# Mutating a minibinder against a DUF2693 protein

The target was a DUF2693 domain-containing protein from Bacteroidales.

Target sequence: MKKQVTVTKENREFLEKAFKVSSVMIWKALTFESDTDLARRIRKLAVERGGIEMCFCPVLETMHDSDGYMRQYLPNGVMLEFNKNDGNGSVFFKGKEVRHYDQVMVSEIKFIQGWAMTLK

Starting minibinder: HPSIAELRERLERMLKEAGASPNTAHALAEFLVNPDISLEEKMAFFRYARKEGKFSLSEKEVLEVLKEMEQ

In silico complex, binder last:
Amino acid sequence: MKKQVTVTKENREFLEKAFKVSSVMIWKALTFESDTDLARRIRKLAVERGGIEMCFCPVLETMHDSDGYMRQYLPNGVMLEFNKNDGNGSVFFKGKEVRHYDQVMVSEIKFIQGWAMTLK
Amino acid sequence: HPSIAELRERLERMLKEAGASPNTAHALAEFLVNPDISLEEKMAFFRYARKEGKFSLSEKEVLEVLKEMEQ
């Protein structure tokens, strides 16, 4: 599972100046690729300035488009399944459907993914 | 004591009344009442969801409900 703190370009440039580090170092801190004391301080300030910690990976293996369904396998063992024809969506965990959504819009999928990544 | 289920339903209604779509309101309410998620993570995701979903529920209103979960 990968996390990141999302920030605006303006705030990323501010962080570069505030900590006097390269854009590569900022990116490593914000994507949790670095966990040094400096990286933790960078993430803390980013969140204080309105950065959002996201607890999911938006591009995992792939969303497979076959038989009229879109499916995505999440790293925590969740499988998402969306029917392109009727808009129904299902969340499967440990071989069971644990949630169902009617008429899922594309704009809603990111919120469903966010919740689904909390399953354990 | 309100149950986690009662708080989830209350948050879901508040989100719908504030303009969130039904599926967004349900998913976000489920996230917000999860006891394994820190308050900081809940509020960060809520801010993101509000910006992306363009609904008008305030952080203060959400925090008031979440305080009822703390024991």

Every structure here was computed, so read each effect on binding as a prediction rather than a measurement.

## F45Y

The first mutation added a hydroxyl to Phe45, in the binder's third helix. Its original contacts were unknown, because the starting design could not be placed reliably on the target. With tyrosine, predicted binding was stronger, and this design became the reference, the baseline for subsequent mutations. Tyr45 rested against the target's Met54. The more polar ring may suit a partly exposed site, although no hydrogen bond appeared to explain the gain.

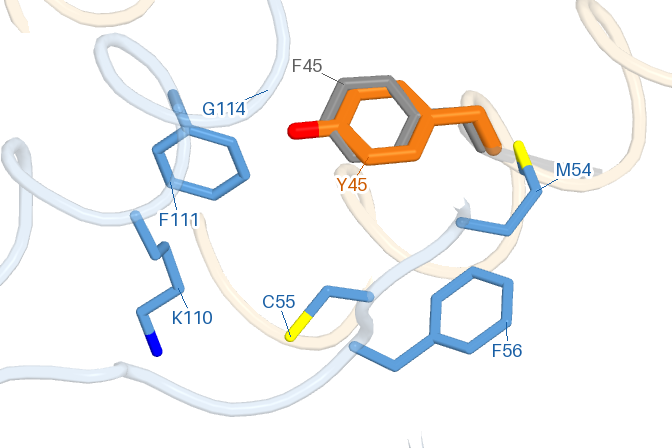
F45Y near target Met54, Phe56 and Phe111, with the old side chain in gray, the new one in orange and target residues in blue. These views use one predicted model apiece and draw its polar contacts as dashes; the text goes by what most predictions agree on, which may be fewer bonds.

## T24H

Thr24, in the binder's second helix, lay against the target's Phe111. Replacing it with histidine was predicted to diminish binding sharply. The design had no dependable placement, possibly because an imidazole ring needs more room beside Phe111 than compact threonine does.

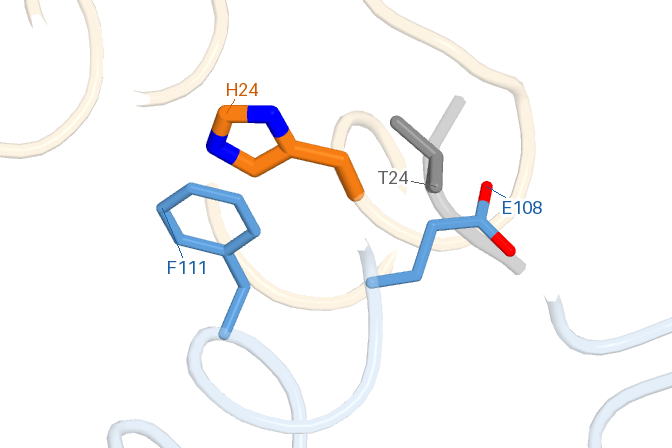
T24H beside target Glu108 and Phe111.

## Y48L

Leucine replaced the binder's Tyr48, a third-helix residue touching the target's Phe56. Predicted binding was essentially unchanged, and the reference kept tyrosine. Leu48 still met Phe56 and also reached target Lys2, while binder Glu52 traded its packing against target Phe111 for Phe56. An aromatic ring seemed unnecessary for this hydrophobic contact.

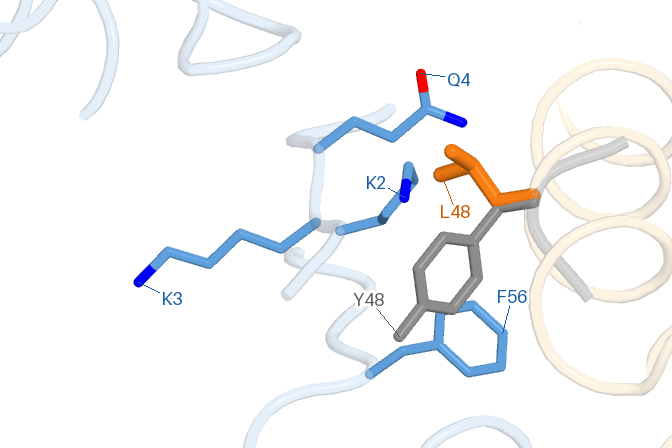
Y48L with target Lys2 and Phe56.

## N23K

This design put lysine in place of the binder's Asn23. From the second helix, the asparagine nestled against target Tyr101 and Glu108. Its side chain hydrogen-bonded to Glu108 and the backbone of target Asp102, and its own backbone also bonded to Glu108.

The variant was predicted to bind far more weakly and lacked a well-defined binding mode. An amide both donates and accepts hydrogen bonds at short reach, an arrangement that long, flexible lysine probably could not reproduce.

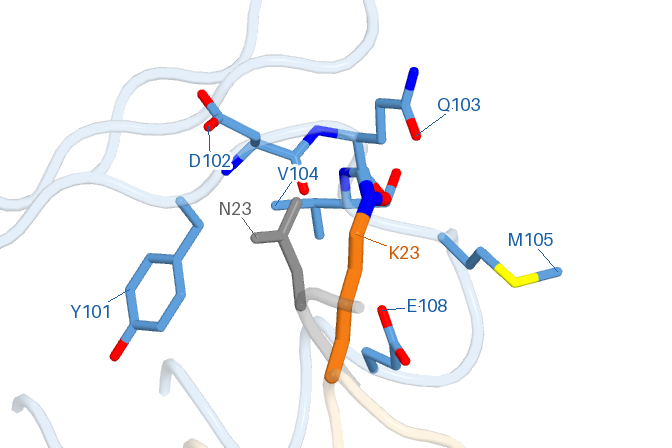
N23K among target Tyr101, Asp102 and Glu108.

## N23D

Aspartate offered nearly the same shape as binder Asn23, the hydrogen-bonding partner of target Asp102 and Glu108. Predicted binding was much weaker, and the complex became uncertain. Aspartate lacks the amide's donor group and would bring a negative charge close to Glu108, so matching the shape was apparently not enough.

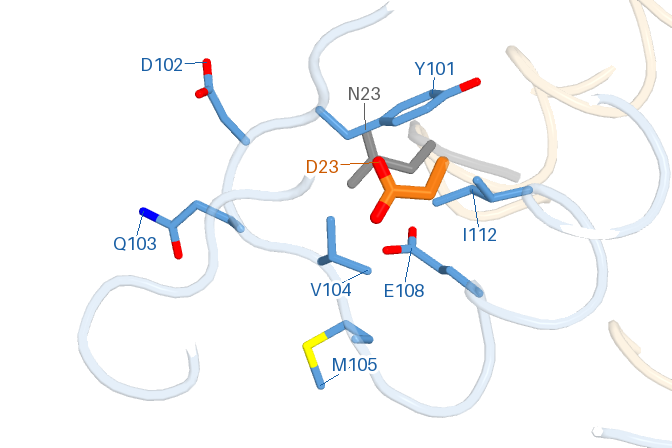
N23D overlaid on the reference pose, near target Tyr101, Asp102 and Glu108.

## F31I

The binder's Phe31, which reached from the second helix to target Gly114 and Thr118, became isoleucine. The mutation was predicted to diminish binding greatly, and no reliable pose emerged. Glycine leaves a shallow spot on a helix, which a broad, flat ring may cover better than a shorter, branched side chain.

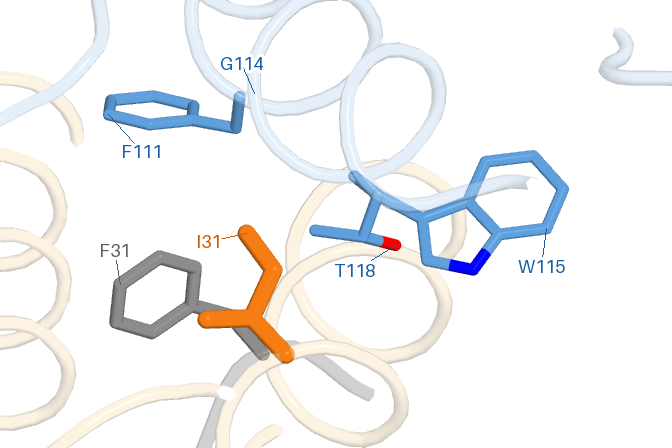
F31I with target Gly114, Trp115 and Thr118.

## N23R

Arginine was next at binder position 23, where asparagine contacted target Tyr101, Asp102 and Glu108. This design was predicted to bind much more weakly, with no trustworthy contacts to inspect. Arginine could in principle pair with Glu108, but together with lysine and aspartate, it suggested that the site prefers a small, neutral amide to either charge.

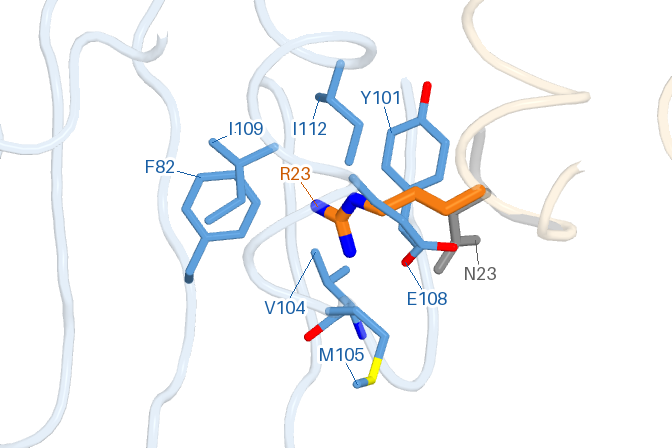
N23R overlaid on the reference pose, among target Tyr101, Val104, Glu108 and Ile112.

## Y45I

Binder Tyr45, in contact with the target's Met54, was exchanged for isoleucine. Predicted binding became far weaker, and the binder's position was no longer clear. Hydrophobicity alone seemed insufficient here, since neither isoleucine nor the original phenylalanine matched tyrosine.

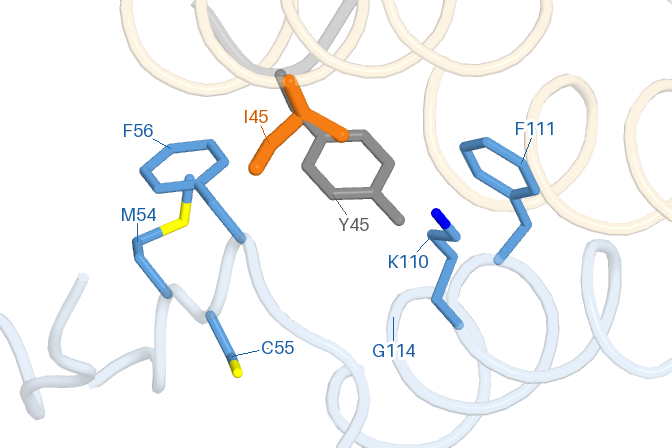
Y45I overlaid on the reference pose, near target Met54, Phe56 and Phe111.

## Y45K

Another design swapped the same binder tyrosine beside target Met54 for lysine. It was predicted to bind far more weakly and could not be placed with confidence. Lysine has a polar tip but no ring, so the site may need tyrosine's combination of a flat surface and an uncharged polar end. Tyr45 stayed.

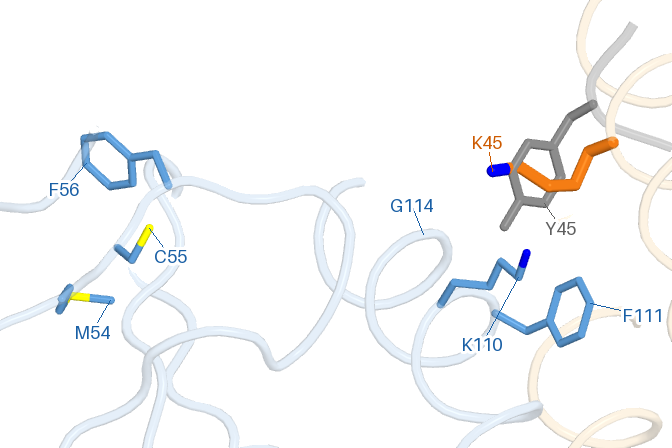
Y45K with target Met54, Lys110 and Phe111.

## E30I

Glu30, in the binder's second helix, formed a salt bridge with target Arg99, and both leaned on and hydrogen-bonded to target Trp115. Mutating it to isoleucine was predicted to diminish binding severely. No convincing interface remained, plausibly because a hydrocarbon side chain gives Arg99 no charged partner.

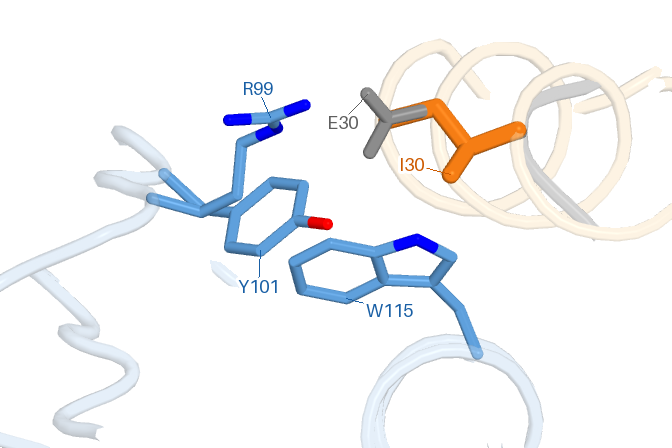
E30I overlaid on the reference pose, beside target Arg99, Tyr101 and Trp115.

## A27I

Isoleucine added hydrophobic bulk at binder Ala27, a second-helix residue sitting against target Phe111 and Ile112. Much weaker predicted binding followed, along with an unresolved pose. Alanine's methyl group may already fill the available space, so that anything larger pushes the helices apart.

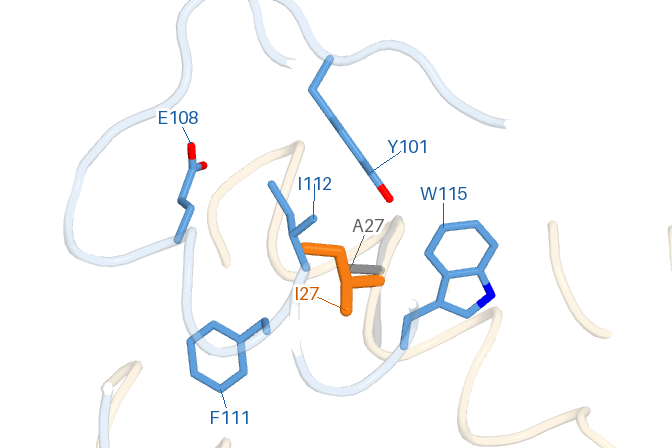
A27I overlaid on the reference pose, with target Phe111, Ile112 and Trp115.

## P22A

Near the start of the binder's second helix, Pro22 only grazed the target's Glu108. With alanine there, the design was predicted to bind more weakly. Ala22 made no consistent target contact, and Glu108 lost both its packing with binder Ser21 and its hydrogen bond to the backbone of binder Asn23. Proline's rigidity probably helped hold those neighbors in position.

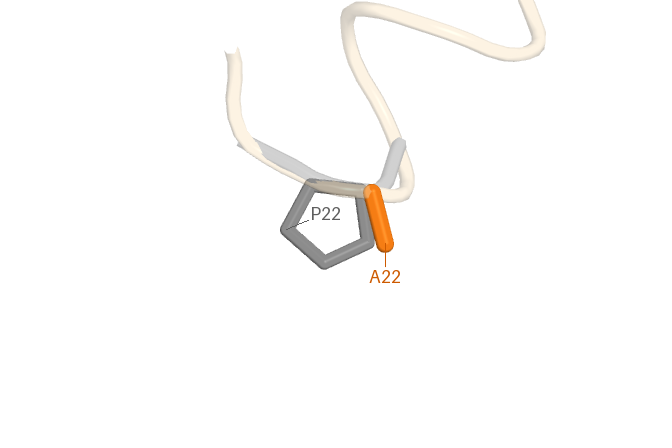
P22A, with no target residue close enough to be drawn.

## A27W

Tryptophan brought a large aromatic group to binder position 27, where alanine met target Phe111 and Ile112. Predicted binding was far weaker, and the model gave no clear arrangement of the partners. As with isoleucine, crowding was the likely cause: hydrophobic surroundings do not necessarily offer spare room.

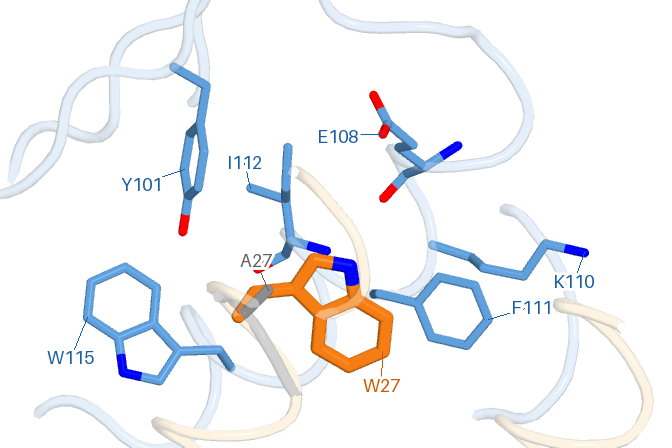
A27W overlaid on the reference pose, among target Tyr101, Phe111, Ile112 and Trp115.

## E30G

Glycine removed the side chain through which binder Glu30 engaged target Arg99 and Trp115. The design was predicted to bind much more weakly and had no settled pose. Besides giving up the charge and packing surface, the mutation may have loosened the helix, as glycine often does.

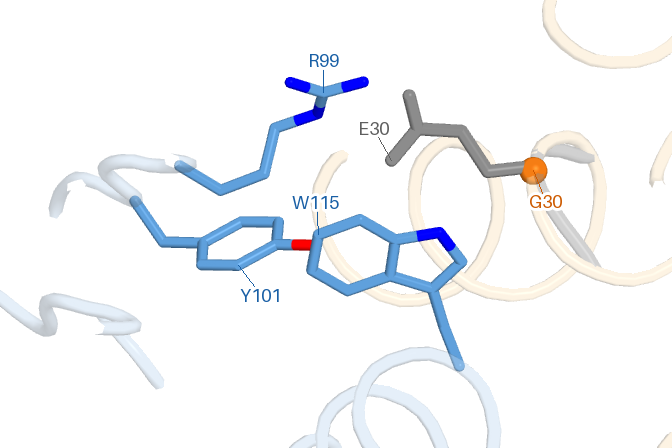
E30G overlaid on the reference pose, near target Arg99 and Trp115.

## A27S

Serine added just a hydroxyl to binder Ala27, next to target Phe111 and Ile112. This was predicted to diminish binding steeply, leaving the interface undefined. Burying a hydroxyl without a partner is costly, so the position appeared to need a side chain that is nonpolar as well as small.

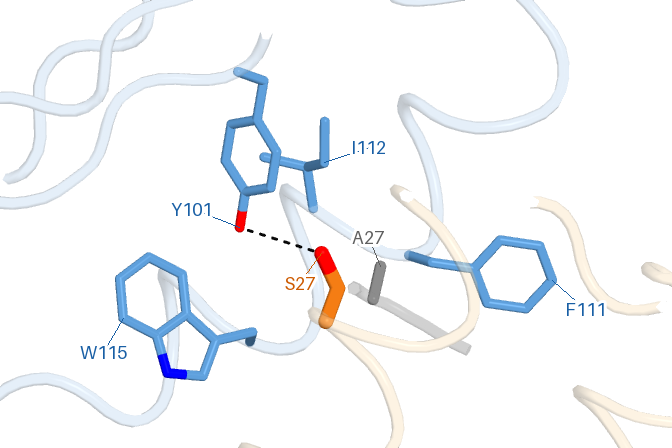
A27S beside target Phe111 and Ile112.

## I37Y

In the loop after the binder's second helix, Ile37 touched the target's Thr118. Changing it to tyrosine made predicted binding far weaker. The longer ring may have fitted poorly against Thr118, though without a reliable complex the contacts could not settle the cause.

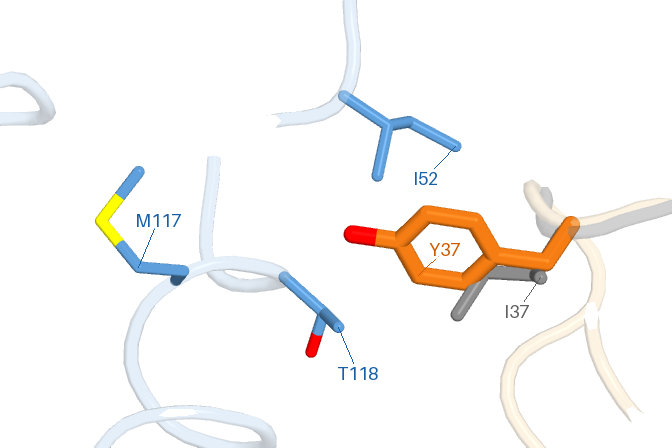
I37Y overlaid on the reference pose, with target Ile52, Met117 and Thr118.

## D36S

Serine replaced Asp36, a binder loop residue that lay against target Lys120 and formed a salt bridge with it. The design was predicted to bind about as tightly as the reference and was not carried forward. Ser36 had no persistent target contact, and binder Glu41 took over from Tyr45 against target Met54. The salt bridge seemed dispensable, perhaps because Lys120 sits at the chain's end, where residues are often mobile and exposed.

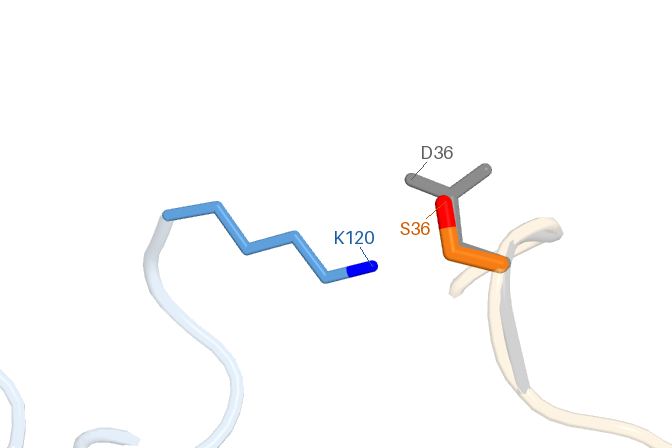
D36S near target Lys120.

## E30D

Aspartate shortened binder Glu30, the partner of target Arg99 and Trp115, by a methylene group while keeping its charge. The mutation was predicted to boost binding greatly, and this design became the reference.

Asp30 retained the salt bridge to Arg99 and the packing against Trp115 but lost the hydrogen bond to Trp115, so contacts alone did not explain the gain. A shorter acid may fit the gap with less strain or give up less flexibility on binding. Alongside isoleucine and glycine, it suggested that both charge and reach matter here.

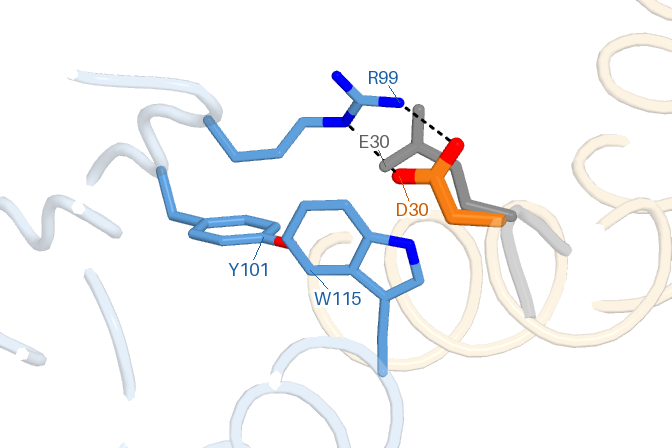
E30D with target Arg99, Tyr101 and Trp115.

## E30D/F45Y and what the target wants

The best design overall carried E30D/F45Y and was predicted to bind far more tightly than the starting minibinder, with a confidently modeled interface.

Final sequence: HPSIAELRERLERMLKEAGASPNTAHALADFLVNPDISLEEKMAYFRYARKEGKFSLSEKEVLEVLKEMEQ

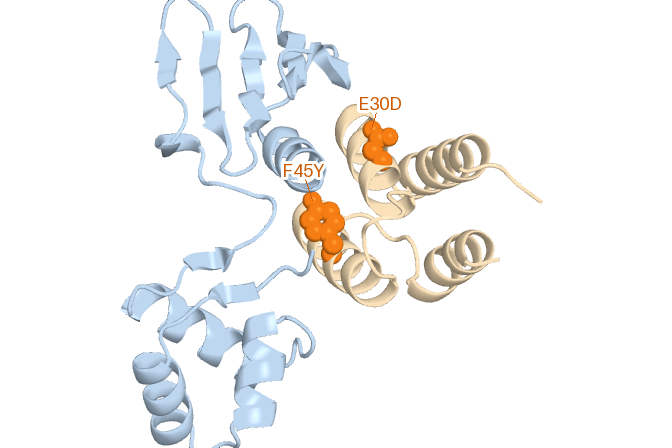
The final complex, with the target in pale blue, the binder in pale orange and the E30D/F45Y side chains as orange spheres.

The predictions favored a binder whose second helix fitted closely against the target helix spanning Glu108 to Thr118 and the nearby strand bearing Arg99 and Tyr101. At one end, they favored a neutral amide at binder position 23, bonding to target Asp102 and Glu108, with Ser21 and a rigid Pro22 alongside it. In the middle, they favored small side chains at binder Thr24 and Ala27 against target Phe111, with position 27 also nonpolar. Farther along, the preferred binder residues were a short acid at 30, facing target Arg99 and Trp115, and phenylalanine at 31, beside target Thr118.

Outside that helix, the models favored isoleucine at binder position 37 and tyrosine at 45, although Tyr45 was not among the final design's steady contacts and its role may be indirect. Binder His26, Asn34, Ala49 and Glu52 also met the target but, like Ser21, were never mutated. Binder positions 36 and 48 each tolerated a smaller residue.

The predictions argued against a charge at binder position 23, extra bulk at 24, 27 or 37, a hydroxyl at 27, and removal of the proline at 22, the acid at 30 or the rings at 31 and 45. On this surface, the mutations they rewarded were small adjustments that kept a ring a ring and an acid an acid.